# An antibody Fv at the acidic loop of a Streptomyces DUF3224 protein

The surface covered by this antibody centred on a loop of a DUF3224 domain-containing protein from Streptomyces. The loop mixed aspartates and glycines with a hydrophobic leucine-proline pair, and neighbouring strands and loops completed the site. All structures were computed, and the effect of each swap was inferred from the modelled interface rather than measured.

Target sequence: MANLHLKTLKCIETEDWVGNDDPKLAVNGQNILLPSMGGGQKYAIDEYHAFDGEVTITLHEADGLPGDRSDLLGSHTLTEEGSGILNFTKDGANYQLSYTLTRS

Starting Fv: VH: EVQLQQSGAELVRPGASVKLSCTTSGFNFERLVVHWVKQRPEQGLEWIGRLKLRSGVTKYDPKFQGKATITVDTSSNTAYLHLSSLTSEDTAVYYCDGYDLQLEKQYWGPGTSVTVSS VL: DIVMTQSPSSLTVTTGEKVTMTCKSSQSLLDEEFGENYLTWYQQKPGQSPKLLIYWASTRDSGVPDRFTGSGSGTDFTLSISGVQAEDLAVYYCQNYLKGLATFGAGTKLELK

Co-folded model of the target and the binder:
């Protein structure tokens, strides 16, 4: 049994470099709705997600069609304990997600 | 209750412009996206574009650039489709649909008929 | 741009029969990183607005009867209806969504004898 602590998402640069994005974060496919974000903004997530084995974290720009995941900004699969920052930089975006992963 | 209400049928002359409305209610507007879809008589569906209601951000199919403009009035939660320089090819039913980004549910309006006639 | 080709353009069948229709995309709709296809099926009954039926090529939307089955991957997709019922009289559209743009196929009209 492992636990992922999602701490803070920081938007350094939006996908289009102007205006705000509507980011959608997913943990093993489970969505976390985030506010609209622009460059320089931070959002405290502060959520704990239990899992077995590995965990996959994805960030998408939400476009609002059924099943749409086509604007992927990045994907990370974690297994090791520790703390760090995940970078999401696809298509000109730049987001940083701080986290801690613990195993019991 | 979630609802999309669309404006009434339009009969217009070639070369004119028209503004169609899609008034939304019962949604969480922070996560609502409105799409516009065209359906000509005896033809299929064509996606025009979408607008994210809160931010006003739009995206269009390239073939509707210059023909269609999607706007929003956030005070009334109403999306608009503006069609310019109308021709007989613009005679169609125009649907709006609303999509909730968190619930991942889609809701369709009843459509607005536009007839371009000389 | 992506071309979506549906066939046949129309079908006439009797209730209880199995129906199969196809949708072909000019480009692959498979997302290699996500592992799903960006292919959606819509149903439009006479006089009604379209209704979401299937997304990701094979996932039924909530409340859609299990007689509707979507399959296929890449460029070739199929919608099947086992045991067609009277309320299935409709036009069926496939749609892709790729890189923020959406395109519908021309539709397959299902008629009952």
């Amino acid at each position: 049994m492992a636990n992922l602590h999602l701490k803070t998402l920081k938007c350094i640069e939006t996908e289009d470099w102007v205006g705000n994005d509507d980011p959608k974060l997913a943990v093993n496919g489970q969505n976390i709705l985030l506010p609209s974000m622009g460059g320089g903004q931070k959002y405290a997530i502060d959520e704990y997600h239990a899992f077995d084995g590995e965990v996959t974290i994805t960030l998408h720009e939400a476009d609002g069609l059924p099943g749409d995941r086509s604007d992927l900004l990045g994907s990370h699969t974690l297994t090791e304990e520790g703390s760090g920052i995940l970078n999401f930089t696809k298509d000109g975006a730049n987001y940083q997600l701080s986290y801690t992963l613990t195993r019991s | 209750e979630v609802q999309l209400q669309q404006s009434g049928a339009e009969l217009v002359r070639p070369g004119a412009s028209v503004k169609l409305s899609c008034t939304t209610s019962g949604f969480n507007f922070e996560r609502l996206v409105v799409h516009w879809v065209k359906q000509r008589p005896e033809q299929g569906l064509e996606w025009i574009g979408r607008l994210k209601l809160r931010s006003g951000v739009t995206k269009y199919d390239p073939k509707f650039q210059g023909k269609a403009t999607i706007t929003v009035d956030t005070s009334s939660n109403t999306a608009y489709l503006h069609l310019s320089s109308l021709t007989s090819e613009d005679t169609a039913v125009y649907y709006c649909d609303g999509y909730d980004l968190q619930l991942e549910k889609q809701y369709w309006g009843p459509g607005t008929s536009v007839t371009v006639s000389s | 741009d992506i071309v979506m080709t549906q066939s046949p353009s129309s079908l006439t069948v009797t209730t209880g029969e199995k129906v199969t229709m196809t949708c072909k995309s000019s480009q692959s709709l498979l997302d290699e990183e996500f592992g799903e296809n960006y292919l959606t099926w819509y149903q439009q009954k006479p006089g009604q607005s379209p209704k979401l039926l299937i997304y990701w090529a094979s996932t039924r939307d909530s409340g859609v009867p299990d007689r509707f089955t979507g399959s296929g991957s890449g460029t070739d997709f199929t919608l099947s209806i086992s045991g067609v019922q009277a309320e299935d009289l409709a036009v069926y559209y496939c749609q892709n969504y790729l890189k923020g743009l959406a395109t519908f196929g021309a539709g397959t009209k299902l008629e009952l004898k």

Antibody residues are marked HC (heavy chain) or LC (light chain), and unmarked residues belong to the target. Numbering is sequential along each chain and follows no antibody scheme.

In the starting model, both chains met the central loop, A62 to L72. HC R50, HC K52 and HC K59 faced the acidic group of D22, E61 and D63, while HC Y99 covered G64, L65 and P66. The light chain followed the loop onward through R69 and S70. Each design was made from the current lead, initially this Fv, and compared with it.

## The light chain along the central loop

The first design combined LC Y38W with LC K99T and was predicted to bind worse. The tyrosine had rested against R69 and S70 and hydrogen-bonded to their backbone, whereas the lysine had only grazed S70 and D71. Tryptophan is larger than tyrosine and lacks its hydroxyl, so it may have fitted poorly. However, the variant could not be placed reliably on the target, and neither swap could be blamed alone.

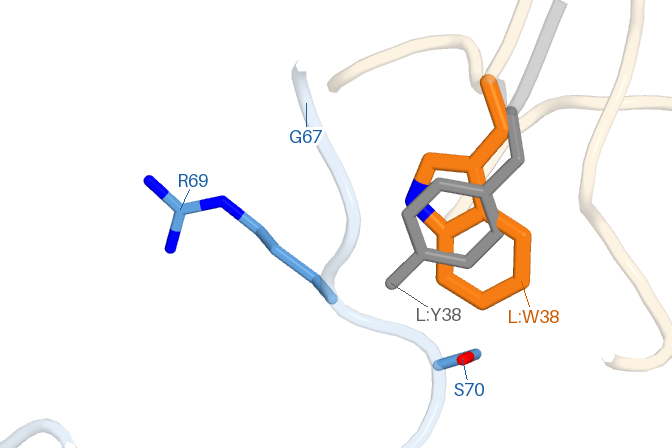
LC Y38W beside G67, R69 and S70, with the old side chain in gray, the new one in orange and target residues in blue. These views use one predicted model apiece and draw its polar contacts as dashes; the description keeps to bonds found in a majority of the models.

LC Y97V, made alone, was predicted to bind better. The tyrosine in CDR-L3 had contacted D63, L65 and D68, hydrogen-bonding to the aspartates. Valine kept only the packing against L65 and D68. Nearby, the backbone of LC G100 gained a hydrogen bond to D68 and LC Y38 reached G67, although LC E33 lost a salt bridge to K90. A smaller hydrophobic side chain may have let the loops settle together, outweighing the lost bonds. This design became the current lead.

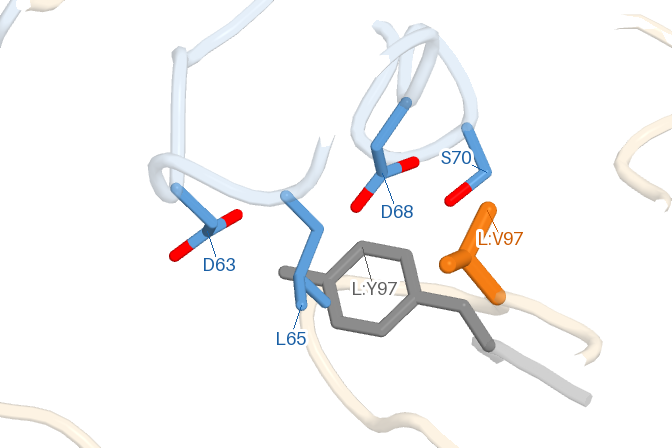
LC Y97V with target residues D63, L65, D68 and S70.

Pairing HC E30Y with LC V97S had a negative predicted effect. HC E30 had been at the fringe of the site near D22, while LC V97 had sat against L65 and D68. The new complex was too uncertain to interpret. Small, polar serine would plausibly be a poorer partner for L65, but the heavy-chain swap may also have contributed. The valine stayed.

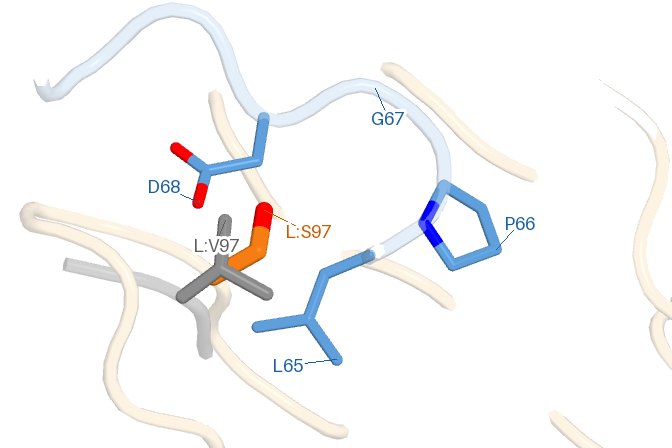
LC V97S near L65, P66, G67 and D68, with the variant laid onto the earlier design's pose.

With LC Y38Q as its only swap, the next design ranked worse. In the current lead, the tyrosine lay along G67, D68, R69 and S70. Glutamine preserved the hydrogen bond to the R69 backbone but lost the bond to S70 and the broad packing, while LC F34 picked up a contact with H60. This suggested that a hydrogen-bonding group could not stand in for the ring's flat surface.

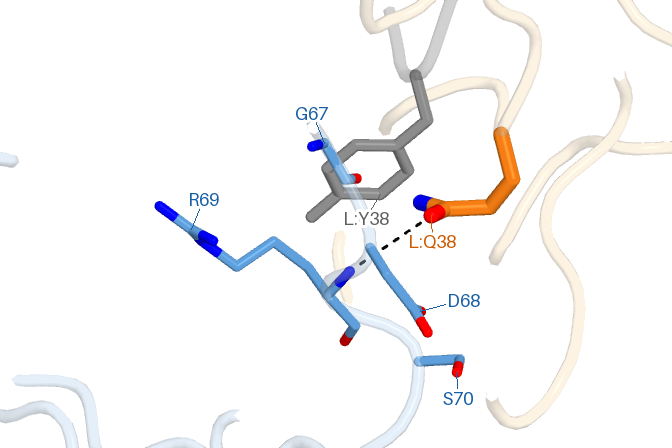
LC Y38Q against the target stretch from G67 to S70.

## The heavy-chain loops and their light-chain neighbours

HC K59Y and HC L101Y together were predicted to be deleterious. Replacing the lysine removed a salt bridge to D63, and its successor found no lasting partner. In CDR-H3, HC Y101 touched D22 and A62 as leucine had, but its backbone no longer hydrogen-bonded to K24. Other heavy-chain contacts appeared at D63 and P23, while some light-chain packing at L65, P66 and G67 disappeared. The lost charge pair or a shifted fit could each have been responsible.

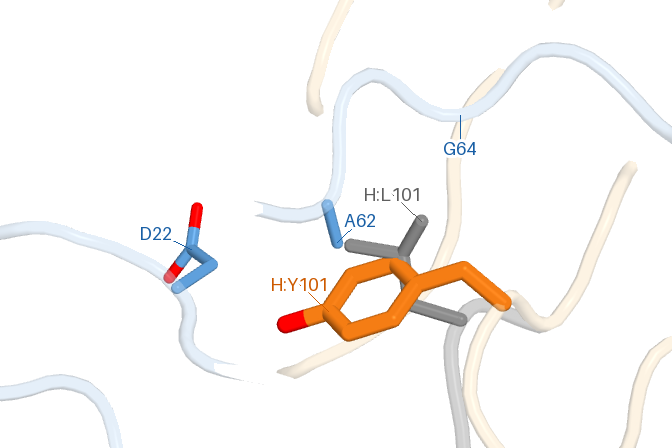
HC L101Y near D22, A62 and G64, with the old binder laid onto the new pose.

The single swap HC L101K was predicted to bind far worse. A lysine near acidic D22 might look attractive, but leucine had supplied nonpolar packing against D22 and A62, and confining a charged group in such a spot can cost more than it returns. That remained an inference, since the variant had no dependable bound structure. Leucine was retained.

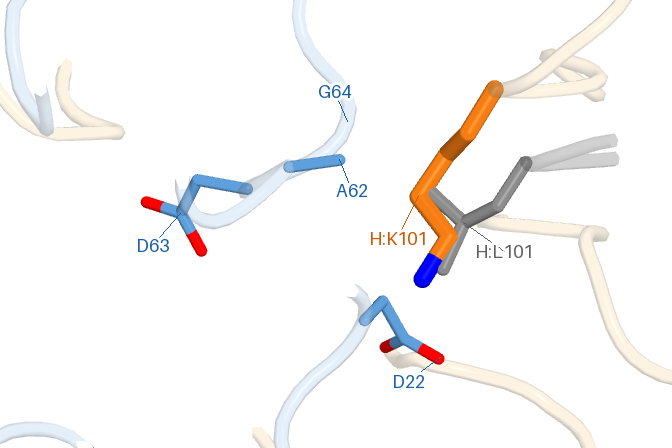
HC L101K with target residues D22, A62, D63 and G64.

A design carrying HC Y99F, LC D31T and LC Y38D ranked worse. Phenylalanine kept the tyrosine's contacts with G64 and P66 and added L65, and LC D31T gave up only a glancing contact with R69. LC Y38D replaced the ring that lined the loop with a negative charge close to D68, which also lost its hydrogen bond to LC G100. Repulsion and lost packing were plausible causes, though not isolated here. Gains elsewhere, including a salt bridge from HC K59 to D71, did not compensate.

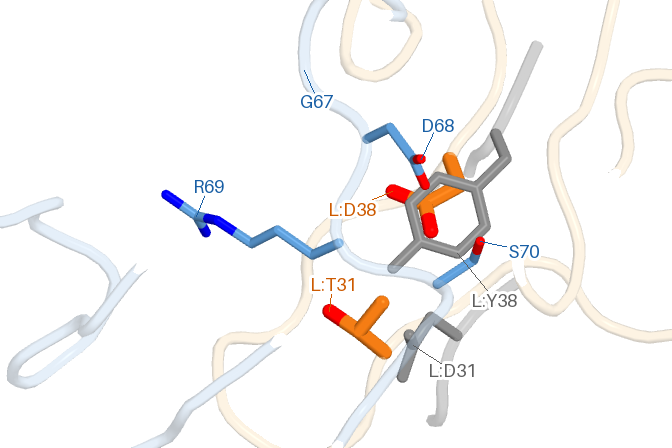
LC Y38D and LC D31T beside G67, D68, R69 and S70.

The combination of HC Y99W, LC Y55F and LC A102Y was expected to hurt. Each new side chain actually reached more of the target: HC W99 added L65, LC F55 settled against P66 and G67, and LC Y102 kept L65 while hydrogen-bonding to D68. Elsewhere, though, HC K59 parted from D63, HC L101 from K24 and LC Y38 from G67. The added bulk may have bought local contacts at the expense of the wider fit.

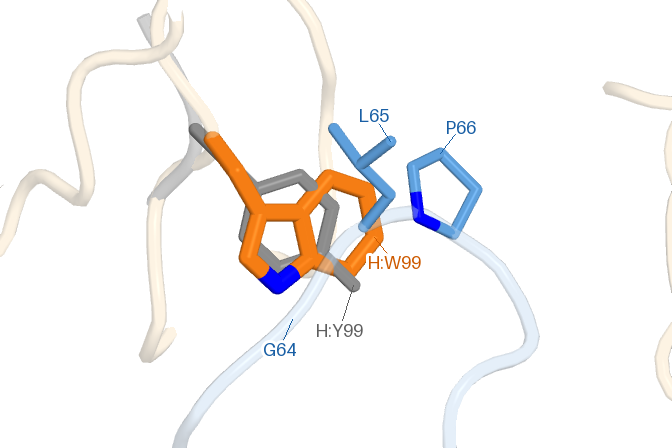
HC Y99W near G64, L65 and P66, with the old binder laid onto the new pose.

For HC R50I with LC A102G, the predicted effect was strongly negative. The arginine had formed a salt bridge with D63, and the alanine had touched L65. Isoleucine cannot pair with a carboxylate and glycine has no methyl group to offer, so both interactions were presumably weakened or lost. No trustworthy pose was available to confirm this, and the current lead still carried only LC Y97V.

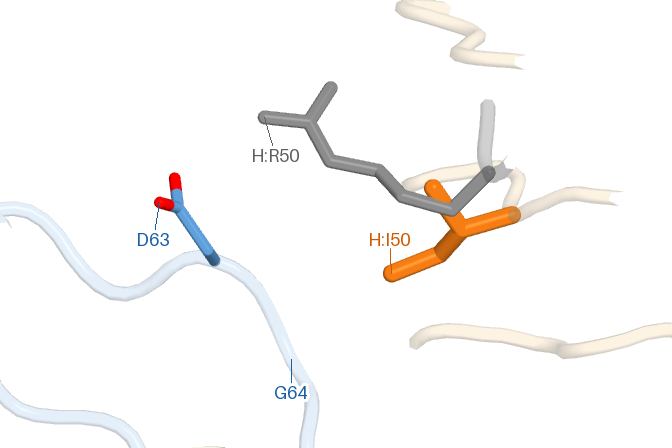
HC R50I beside target residues D63 and G64.

## CDR-L1 and the surface around R69

HC R31K, LC E33F and LC F34W, introduced together, were predicted to be beneficial. HC R31 had held no steady contact in the current lead, whereas lysine formed a salt bridge with D22 and a hydrogen bond to the backbone of target L34. LC E33F exchanged a hydrogen bond to S75 for packing against T58, L72 and S75. LC F34W kept the contact with R69, added a hydrogen bond to its backbone and extended to T58 and L72.

The aromatic pair appeared to suit the partly nonpolar patch beside the loop, although its share of the gain could not be separated from the lysine's. All three swaps were carried forward.

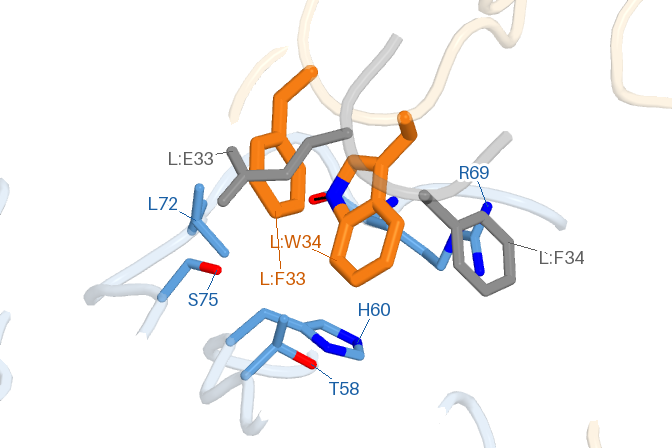
LC F34W and LC E33F with T58, H60, R69, L72 and S75.

The next design, with HC Y99W, LC Y38R and LC K99S, ranked far worse. The two tyrosines had between them covered G64 through S70. LC K99 had by now become engaged too, contacting S70 and forming a salt bridge with D91. The swaps thus disturbed well-connected positions all at once, and the variant's placement was too doubtful to show which mattered most.

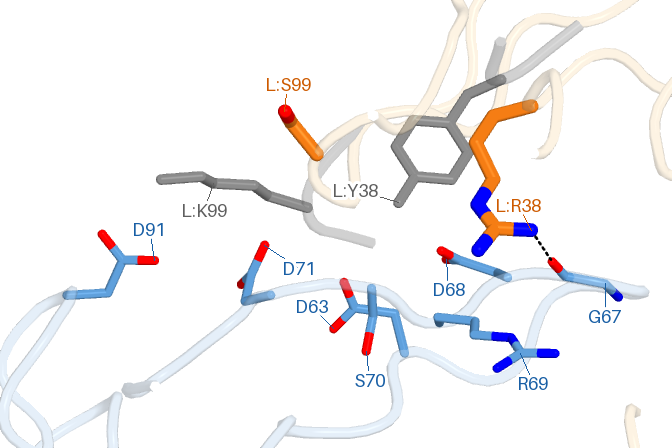
LC Y38R and LC K99S with D63, G67 to D71, and D91.

On its own, LC Y38G was predicted to be strongly deleterious. Without a side chain, the position lost its packing from G67 to S70 and its hydrogen bond to the S70 backbone. The changes spread: LC W34 lost its bond to R69 and its contact with L72, and HC L101 its bond to K24, despite new contacts elsewhere at P66 and G67. The tyrosine therefore seemed both to hold the loop and to position its neighbours, consistent with every other replacement tried there.

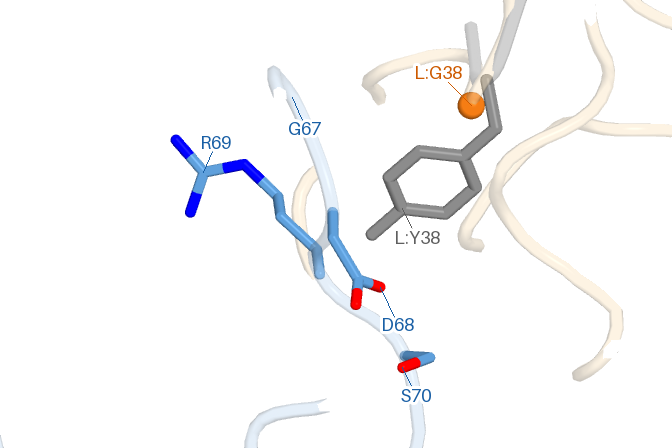
LC Y38G beside G67, D68, R69 and S70.

## CDR-L2 and CDR-L3 around G67 and D68

LC W56N combined with LC L98F was predicted to bind better. Asparagine preserved the tryptophan's packing and hydrogen bond at the G67 backbone while giving up contact with R69. Phenylalanine lay against S70, which leucine had only skimmed. In addition, LC Y55 met P66 and the backbone of LC K99 hydrogen-bonded to D68. Less bulk in one CDR and more in the other may have seated the target loop more comfortably. Neither swap was tested alone, and both entered the current lead.

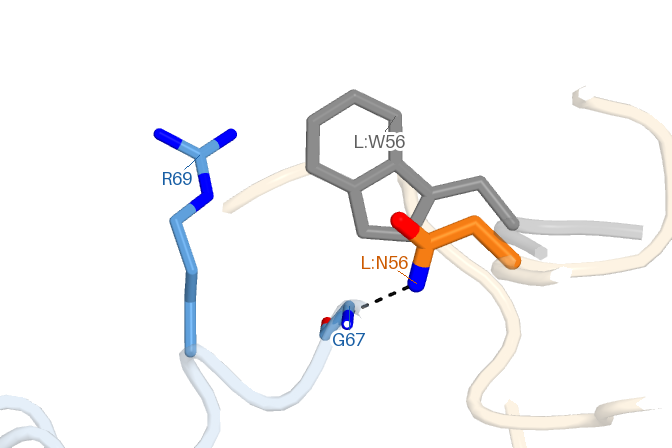
LC W56N with target residues G67 and R69.

LC G100M came next and was expected to hurt. Methionine gained packing against D63 and L65, but the glycine's backbone hydrogen bond to D68 disappeared. LC V97 and LC K99 also lost their hold on D68, and LC K99 its packing against S70. A side chain here probably interfered with the way the CDR-L3 backbone received that aspartate.

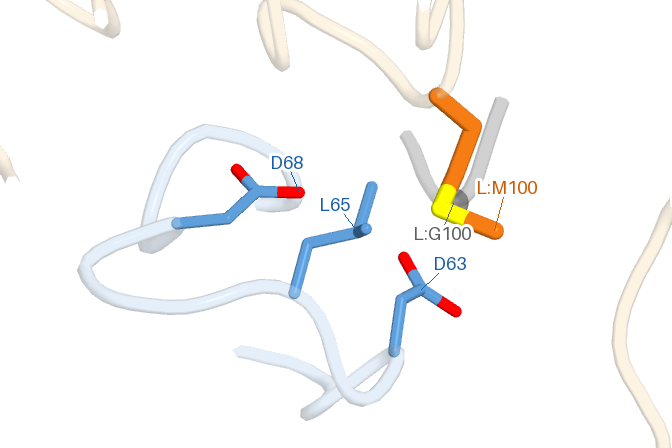
LC G100M near D63, L65 and D68.

At the same position, LC G100E was predicted to bind far worse than the current lead. The same interactions with D68 were lost, and the new carboxylate sat near E15, E61, D63 and D71. D63 also changed salt-bridge partner from HC K59 to HC K52. Both replacements pointed to a need for glycine's small size or backbone freedom, with charge repulsion a likely reason for glutamate's larger penalty.

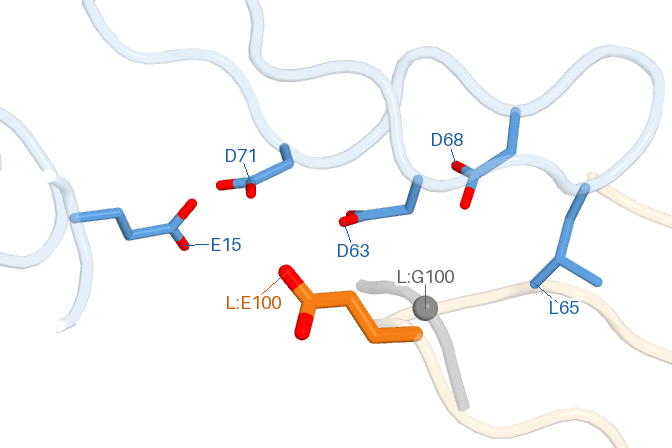
LC G100E among E15, D63, L65, D68 and D71.

## The contacts around L65, P66 and R69

HC Q106A was predicted to be neutral. Glutamine had made only marginal contact with P66 in the current lead, and alanine made no consistent contact, so there was apparently little to lose. The swap was not carried forward.

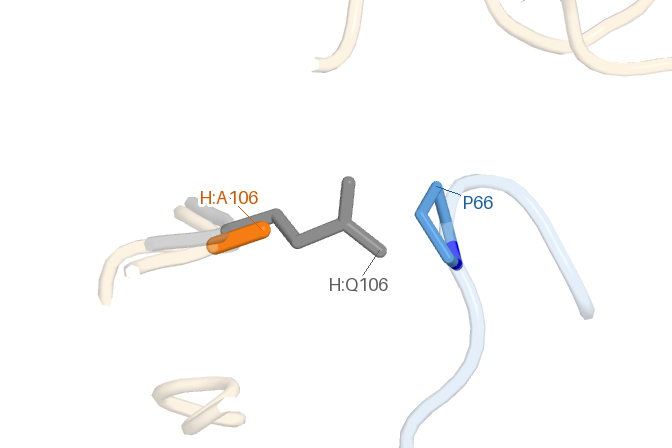
HC Q106A beside target residue P66.

A design pairing HC H35M with LC W34E ranked worse. Methionine lay against G64 and L65 but lacked the histidine's hydrogen bond to the G64 backbone. Glutamate gained a hydrogen bond to H60 and a salt bridge to R69, while giving up the tryptophan's contacts with T58 and L72 and its bond to the R69 backbone. LC E36 lost its own salt bridge to R69, so the new charge pair may merely have replaced an existing one. HC L101 also lost its bond to K24. The cost could not be divided between the swaps.

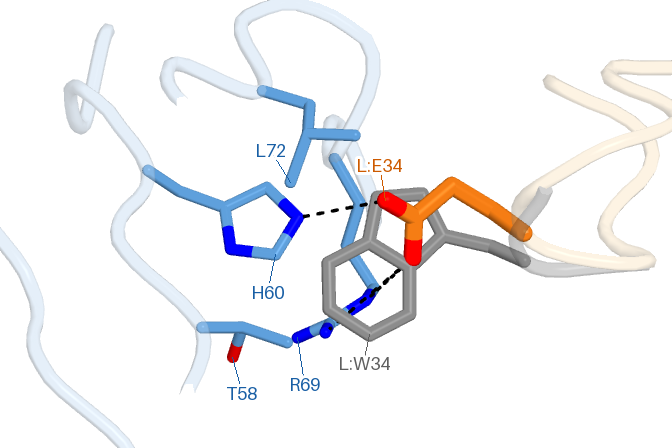
LC W34E with T58, H60, R69 and L72.

## The whole interface

The best design overall carried HC R31K together with LC E33F, LC F34W, LC W56N, LC Y97V and LC L98F. It was predicted to bind far better than the starting Fv, with moderate confidence in its modelled interface.

Final Fv: VH: EVQLQQSGAELVRPGASVKLSCTTSGFNFEKLVVHWVKQRPEQGLEWIGRLKLRSGVTKYDPKFQGKATITVDTSSNTAYLHLSSLTSEDTAVYYCDGYDLQLEKQYWGPGTSVTVSS VL: DIVMTQSPSSLTVTTGEKVTMTCKSSQSLLDEFWGENYLTWYQQKPGQSPKLLIYNASTRDSGVPDRFTGSGSGTDFTLSISGVQAEDLAVYYCQNVFKGLATFGAGTKLELK

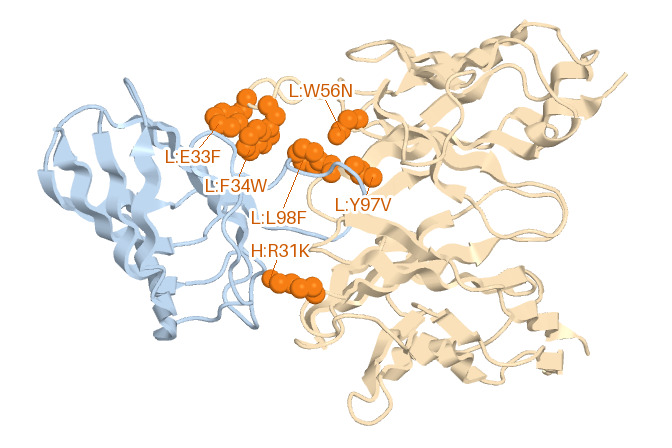
The final complex, with the target in pale blue, the binder in pale orange and side chains that differ from the start as orange spheres.

The predictions favored a binder that followed the central loop closely. The clearest requirements, each supported by single swaps, were LC Y38 lying along G67 to S70, LC G100 presenting its backbone to D68, and hydrophobic HC L101 against D22 and A62. Compact LC V97 was preferred to tyrosine beside L65.

Evidence from combined swaps was less direct. It favored keeping positive HC R50 and HC K59 at D63, with HC H35 and HC Y99 over G64 to P66. It also supported HC K31 near D22, aromatic LC F33 and LC W34 over T58 and L72, and small, polar LC N56 at G67 together with LC F98 at S70.

The predictions disfavored negative charge near D63 and D68, a lysine in place of HC L101, and bulk that disrupted backbone hydrogen bonds. On this surface, a new contact was worth judging by what it displaced across the rest of the interface.